Fitting a minibinder to a protein-tyrosine-phosphatase from Marinomonas

The chemical problem at this site on the Marinomonas protein-tyrosine-phosphatase was a mixed surface. Prolines and small aliphatic side chains lay among acids and lysine, spread over helices and loops, so a binder had to cover nonpolar patches without stranding the charges beside them. Every structure and binding outcome described here was a computer prediction, and none was measured.

The target sequence, which may be one domain of the protein, was: MLSILFICSGNTCRSPMAEAVTKSWLSTNFRTHEMKVSSAGTHATPNSPASPEAVIALAKHNIPYEGKSQLLSAELLKEQDIILVMTKEHLRHTQELIAQNKVVKNQTVLTLHPEQDIPDPLGKGQQLYDKIANEFMVLIPSRLQPYLTESA

The 68-residue starting binder was: QENHKDKMEKRFRELIEYVKELIKSRDYSKEEIEAVFEALARYFKSFDPDFKDLIDELEEIYDEYFNQ

In silico complex, binder last:
């Protein structure tokens, strides 16, 4: 079983949506036993609910989310096989924590979108949350498919 | 300065208007609209009792949409 961690800043907008989309995709494909999925924020206030706009965007795809925010930590990073971040700044922050922690583990750390940062939708209206969720429905299978085991 | 409750009420009223627009668009199935109503109602209820009137308003919109 691979452990997947999505990272953004607050863990109330982008990374909760990514976590939820991934869990839904694994369930639909009968692969929930292959990956354990979580999310965290580089500057999260712990135990905050996802923003209502994120919940609404996911509900439009019939995807539930009831998770709580958590702060990114070295302890959390040690548990992960694949780490997917929303922006290049998140990537730099995460790589610094890994280096400081001297973790002896073969981890993959990537930006979720290979070419551009995922914009921060906080305070920018429902339409941006919807656009990001729609993009995740396509992007996440593309990024994670190579890590699934062969179909039987 | 604007207090936290007033900011949340304004935000929630915008979300109620968004749900009305979603219904008018006709781009979504009844099942999808119901999922949005349920998700938003649960979110509003996590702030009870401060937003009881908004929860009631959301429920009225739900009843009108699904009791045709």
């Amino acid at each position: 079983m691979l452990s997947i961690l999505f990272i953004c800043s607050g863990n109330t907008c982008r990374s909760p949506m990514a976590e939820a989309v991934t869990k839904s995709w694994l369930s639909t494909n009968f692969r929930t036993h292959e990956m354990k999925v979580s999310s965290a924020g580089t500057h999260a206030t712990p135990n905050s609910p996802a923003s209502p706009e994120a919940v609404i965007a996911l509900a439009k795809h019939n995807i539930p989310y009831e998770g709580k925010s958590q702060l990114l930590s070295a302890e959390l990073l040690k548990e992960q096989d694949i780490i997917l971040v929303m922006t290049k700044e998140h990537l730099r922050h995460t790589q610094e924590l890994i280096a400081q922690n001297k973790v002896v583990k073969n981890q993959t750390v990537l930006t979720l979108h290979p070419e551009q940062d995922i914009p921060d939708p906080l305070g920018k209206g429902q339409q941006l949350y919807d656009k990001i969720a729609n993009e995740f429905m396509v992007l996440i299978p593309s990024r994670l498919q190579p890590y699934l085991t062969e179909s039987a | 300065q604007e207090n936290h409750k007033d900011k949340m009420e304004k935000r929630f009223r915008e979300l109620i208007e968004y749900v009305k627009e979603l219904i008018k668009s006709r781009d979504y199935s009844k099942e999808e609209i119901e999922a949005v109503f349920e998700a938003l109602a649960r979110y509003f209820k996590s702030f009870d009792p401060d937003f009881k009137d908004l929860i009631d308003e959301l429920e009225e919109i739900y009843d009108e949409y699904f009791n045709q």

A script chose the substitutions. Each mutant was built on the best design so far, called the reference, and compared with it.

The first mutant combined R11K, Y18H, L40K and R42E. Binder R11 had touched target P52 and formed a salt bridge with E53, while Y18 lay against target I56, K60 and Q126 and hydrogen bonded to K60 and D130. Binder L40 had met target I56, and R42 had paired with target E66. The set weakened predicted affinity and was dropped. No reliable pose emerged, so any explanation was tentative. R42E would have turned attraction to target E66 into repulsion, and L40K would have put a charge against a nonpolar patch, but neither was tested alone.

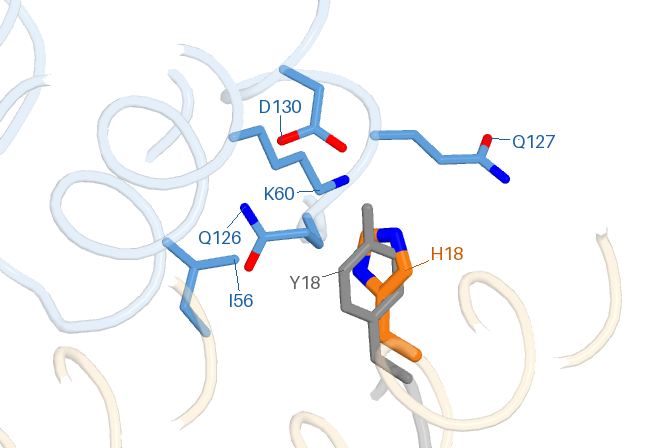
Y18H overlaid on the earlier design's pose near target I56, K60, Q126 and D130, with the old side chain gray, the new one orange and target residues blue. Here and below, any dashes link polar atoms that lie close in one sampled model; the text goes by what most predictions agree on, which may be fewer bonds.

Next came L15R, A35V, A39P and R42P. Binder L15 had rested on target P52, A35 had grazed target A59 and N62, A39 had grazed target V55 and A59, and R42 had supplied the salt bridge to target E66. Following these substitutions, the complex was predicted to be less stable, and the starting design stayed the reference. The binder could not be placed with confidence. Proline lacks the backbone NH that a helix needs for hydrogen bonding, so two of them in the second helix were plausible culprits.

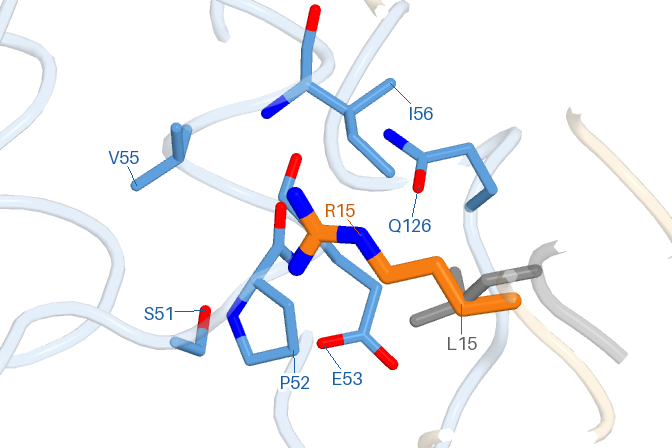
L15R overlaid on the earlier design's pose near target P52, E53 and I56.

L22I changed one leucine in the binder's first helix, which had leaned on target K60. Due to this substitution, the modelled interaction was undermined, and the leucine was kept. Again there was no trustworthy pose. Isoleucine has the same atoms as leucine but branches closer to the backbone, so this position may have been sensitive to shape even when hydrophobicity was preserved.

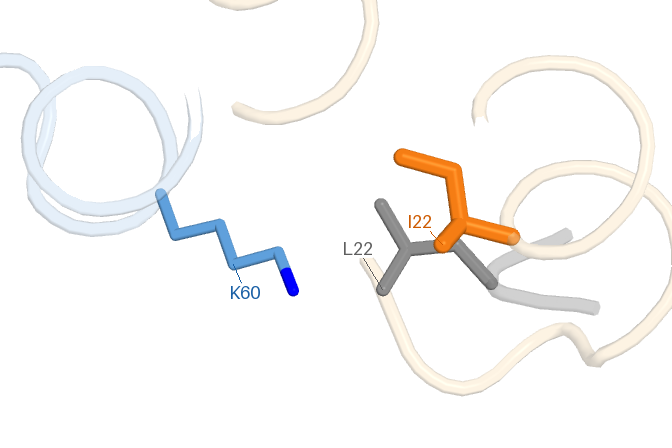
L22I beside target K60.

E32Q replaced a glutamate in the binder's second helix that had only brushed target A59 and K60. Its effect on binding was a probable improvement, and this mutant became the reference. Q32 hydrogen bonded to the backbone of target K60 and lay against N62, while binder Y43 lost its contact with target S51. An amide can donate a hydrogen bond to a backbone carbonyl, which a carboxylate cannot, and that may have helped in this version of the binder.

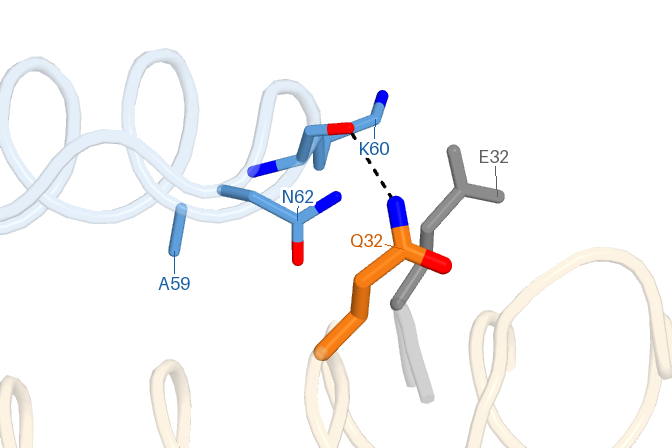
E32Q with target A59, K60 and N62.

Y28L, A35W and Y43W were then made together. Y28, in a binder loop, had both packed against and hydrogen bonded to target K60. Binder A35 had scarcely reached target A59, and Y43 had covered target P49 and P52. Compared with the reference, the mutant produced tighter predicted binding, and all three substitutions were carried forward. W35 spread across target A59, N62, I63 and P64, W43 stayed on the two prolines, and L28 kept the packing on K60 without the hydrogen bond.

Neighboring contacts shifted too. Binder Q32 moved its backbone hydrogen bond from target K60 to A59, and L40 picked up target P52. Binder R11 traded contact with target P52 for a hydrogen bond to S51, and Y18 lost its bond to target D130. The broad indole of W35 covering previously unused surface was an appealing explanation, although the gain could be credited only to the trio.

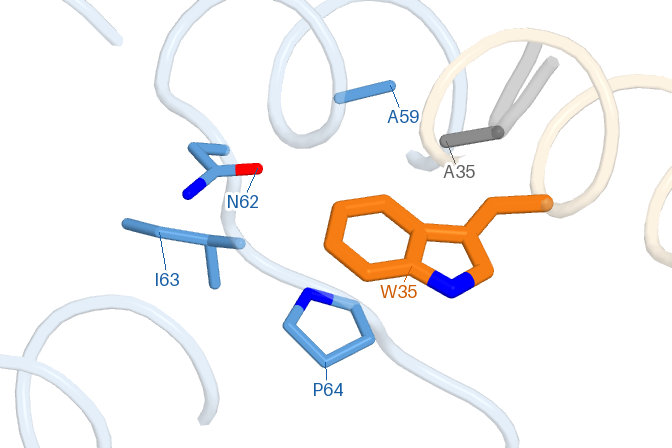
A35W with target A59, N62, I63 and P64.

Another mutant carried L15M, L22F, L40I and S46D. Binder L15 had sat on target P52 and E53, and L40 on P52. Binder L22 had been in marginal contact with target I56 and K60, as had S46 with target P49. In predicted binding this set fell far short of the reference and was discarded. Yet M15 kept the old contacts, F22 pressed onto target I56 and K60, and D46 gained a salt bridge with target K68. Only I40 drew back, from target P52. The contacts did little to explain so large a loss, and showed that an added salt bridge was no guarantee of a better prediction.

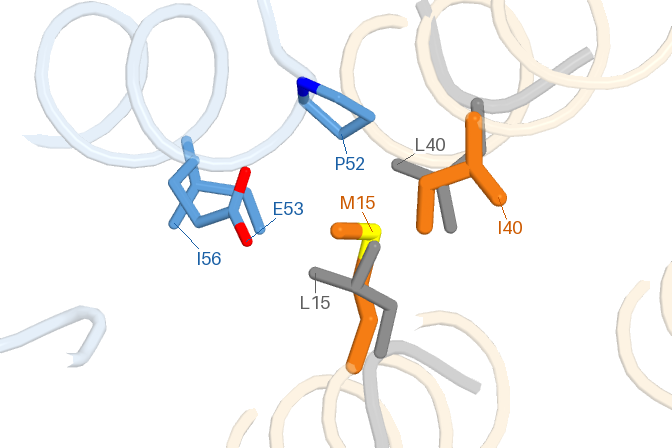
L15M and L40I near target P52, E53 and I56.

L22H, Q32R, V36A and L40H followed. Binder L22 had skimmed target I56 and K60, Q32 had bonded to the backbone of target A59, and V36 and L40 had covered target I56 and P52, respectively. Predicted affinity weakened sharply, so the reference stood. No dependable pose was found. Shrinking or polarizing three aliphatic side chains at once could have eroded the nonpolar face, and R32 might have been repelled by target K60.

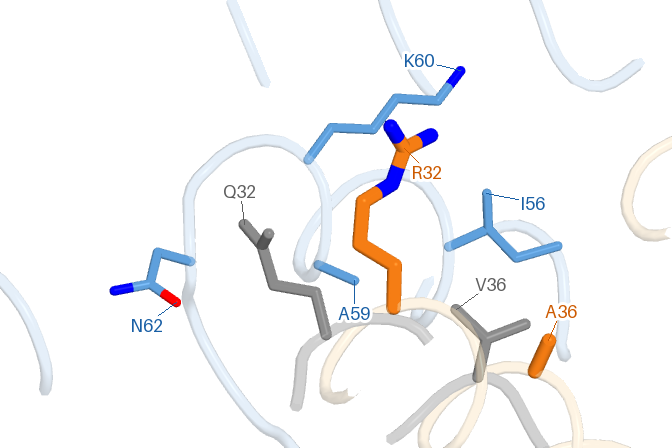
Q32R and V36A overlaid on the earlier design's pose near target I56, A59, K60 and N62.

The next set was I33M, V36I, A39G and F51L. Binder V36 had contacted target I56 and A39 had contacted target V55, whereas I33 and F51 had no lasting contact with the target. With these substitutions the modelled complex was more stable, and the mutant took over as the reference. I36 reached both target I56 and A59, and binder L40 regained I56. G39 hardly met target V55, M33 and L51 remained off the interface, and binder R11 lost its bond to target S51. The extra carbon at position 36 and the room left at 39 may have let the helix settle more snugly, though the two remote changes could also have contributed.

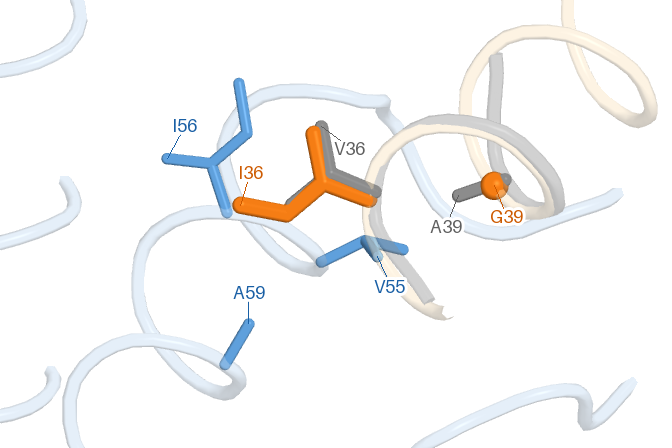
V36I and A39G with target V55, I56 and A59.

L22K returned to the binder leucine that lightly touched target I56 and K60. Due to the lysine, the predicted interaction was undermined, and L22 stayed. K22 placed its positive charge close to target K60, and binder Y18 lost contact with target Q126. Repulsion probably played a part, but neutral isoleucine had also fared worse here, so losing leucine's particular fit may have mattered as well.

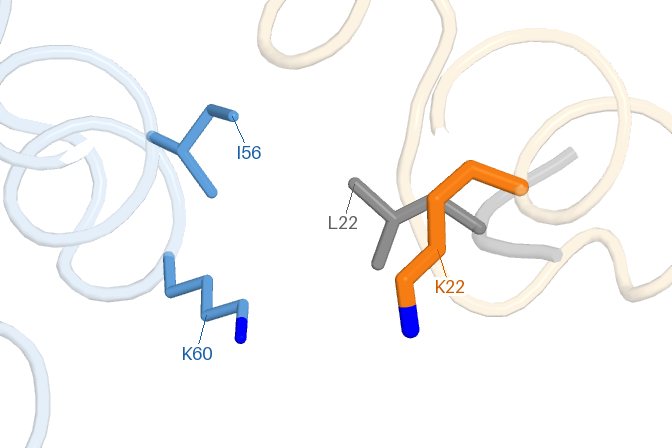
L22K near target I56 and K60.

Q32E restored the original glutamate in place of the binder amide that bonded to the backbone of target A59. For predicted binding this was a probable wash, and the reference kept Q32. E32 lay against target A59 and N62 and hydrogen bonded to N62, apparently swapping one polar contact for another. Glutamine's earlier advantage therefore seemed to depend on its surroundings, which now included binder W35.

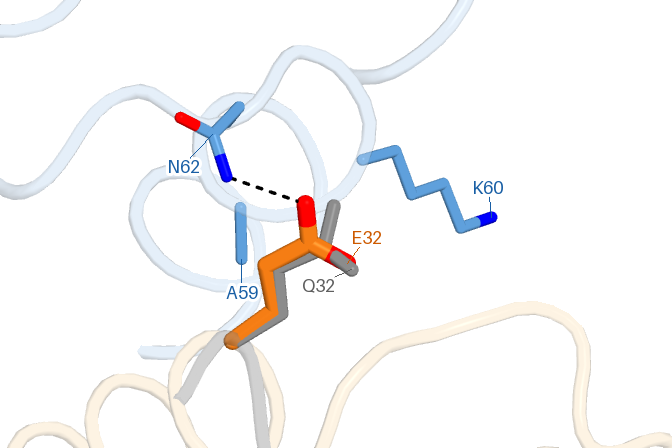
Q32E with target A59, K60 and N62.

R11I, Q32N and R42L altered three polar contacts. Binder R11 had paired with target E53, Q32 had bonded to the backbone of target A59, and R42 had bonded to the backbone of target Y65 while lying along E66. Relative to the reference, predicted binding was much looser, and the set was rejected. I11 made no persistent contact, N32 bonded to target N62, L42 turned to target P49, and binder L40 lost target I56. Since a switch to N62 had been tolerated with glutamate, losing the two arginines was the likelier cause, though this was not isolated.

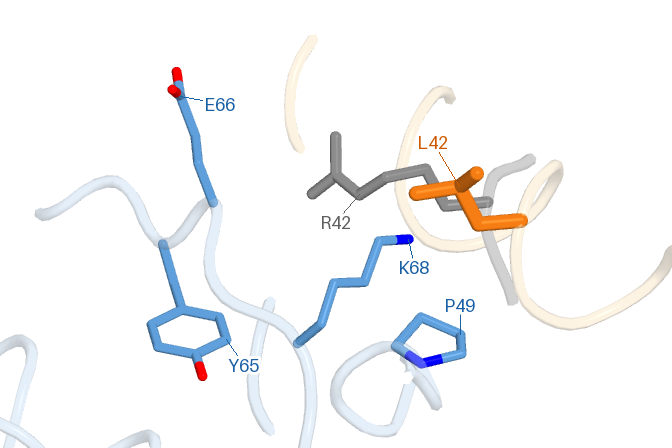
R42L among target P49, Y65, E66 and K68.

F12A removed an aromatic ring from the binder's first helix, where it had made no regular contact with the target. The mutant outperformed the reference in predicted binding and replaced it. A12 did not engage the target either, and the only new feature was binder E38 approaching target E66, a like-charge pairing that would normally be unfavorable. The contacts did not explain the gain, which may have come from packing within the binder.

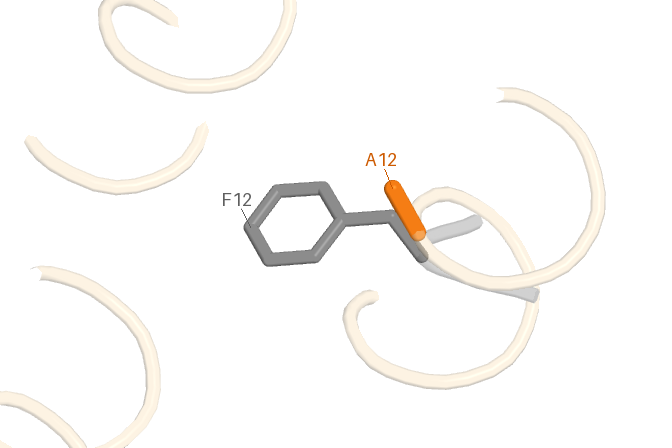
F12A, with no target residue near enough to be drawn.

Q32F put an aromatic ring in place of the binder's hydrogen bond to the backbone of target A59. It greatly weakened predicted affinity and was not kept. The model gave no credible pose. Phenylalanine is bulky and cannot make the side-chain hydrogen bonds that glutamine and glutamate had each found, so either crowding or lost polarity could have been responsible.

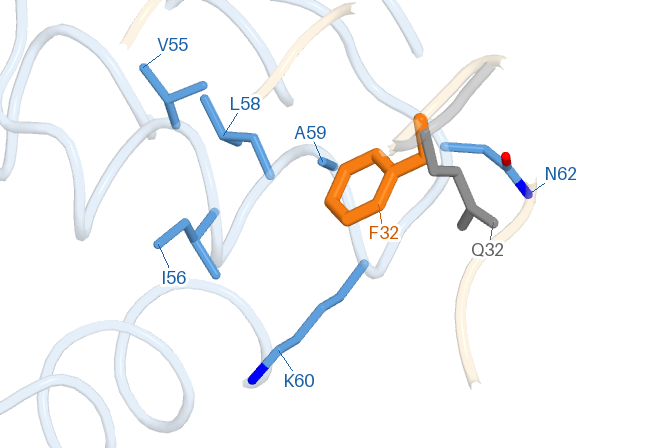
Q32F overlaid on the earlier design's pose near target A59, K60 and N62.

L40T shortened a binder side chain that had spanned target P52 and I56. Following this substitution, the complex was predicted to be about equally stable, and L40 was retained. T40 only just reached target P52. The leucine's packing was apparently dispensable in this background, which also cautioned against blaming position 40 for the earlier grouped losses.

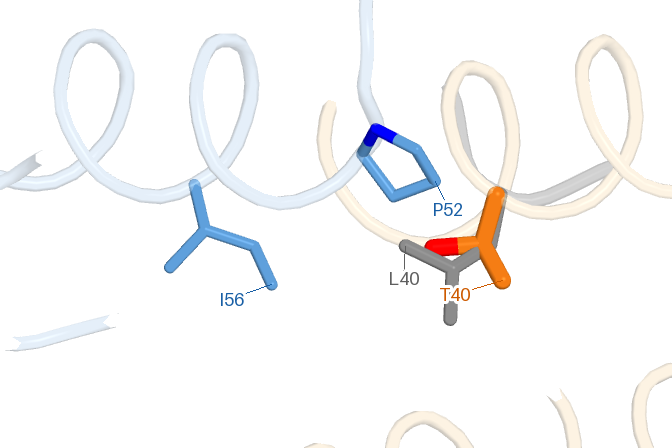
L40T near target P52 and I56.

R11V, G39W, R42M and W43A were tried as a group. Binder R11 had held the salt bridge to target E53, G39 had sat just off target V55, R42 had engaged target Y65 and E66, and W43 had covered target P49 and P52. The modelled interaction was severely undermined, leaving the reference in place. No convincing pose remained. Both arginines and the ring over the prolines were gone, and a tryptophan occupied what had probably been a tight space, so several causes were possible.

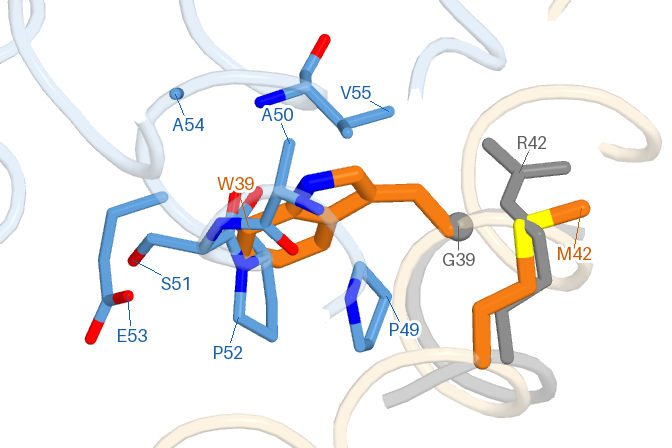
R42M and G39W overlaid on the earlier design's pose near target P49, P52 and V55.

E17D shortened an acid in the binder's first helix that had no consistent target contact. In the prediction this was a probable wash, and E17 stayed. D17 also remained clear of the target, as might be expected for a charge-preserving change away from the interface.

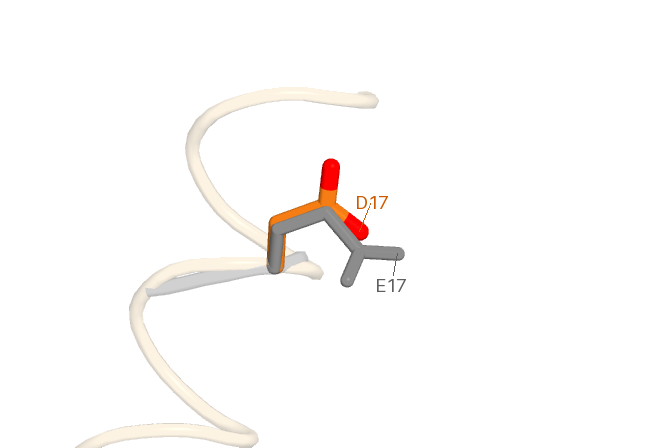
E17D, with no target residue within drawing range.

The best design overall was the reference established by F12A, which also carried Y28L, E32Q, I33M, A35W, V36I, A39G, Y43W and F51L. Its predicted binding was far better than that of the starting design, and its interface was modelled with confidence.

Its sequence was: QENHKDKMEKRARELIEYVKELIKSRDLSKEQMEWIFEGLARWFKSFDPDLKDLIDELEEIYDEYFNQ

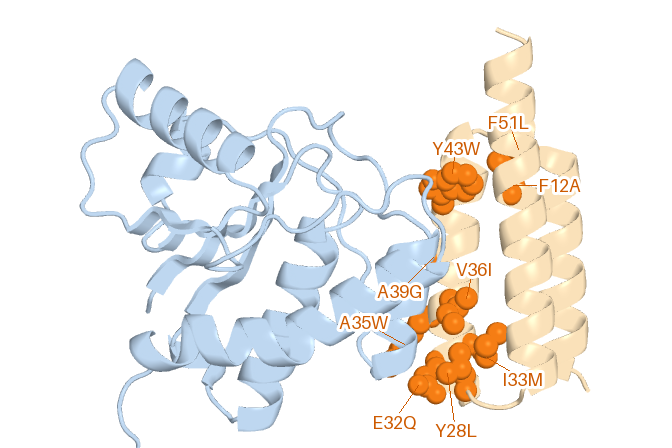
The whole final complex, with the target pale blue, the binder pale orange and side chains that differ from the start as orange spheres.

For this target, the predictions favored a nonpolar center bordered by polar contacts. Binder W35 covered target A59, N62, I63 and P64, W43 covered target P49 and P52, and I36 sat on target I56 and A59 with a small residue nearby at binder position 39. These choices all arrived in groups, so their separate worth remained uncertain. Binder L15 on target P52 and E53, L28 on K60, and Y18 on I56 and Q126, with a hydrogen bond to K60, completed that face. At the edges, the favored designs kept R11 for target E53 and R42 for target Y65 and E66.

The clearest evidence came from single substitutions. Binder position 32 favored a hydrogen-bonding side chain, glutamine or in the later background glutamate, over phenylalanine. Position 22 favored leucine over isoleucine or lysine, position 12 favored alanine over phenylalanine, and position 40 tolerated threonine. The predictions argued against a positive charge beside target K60 and, less directly, against prolines in the second helix, bulk at position 39 and removal of the two arginines.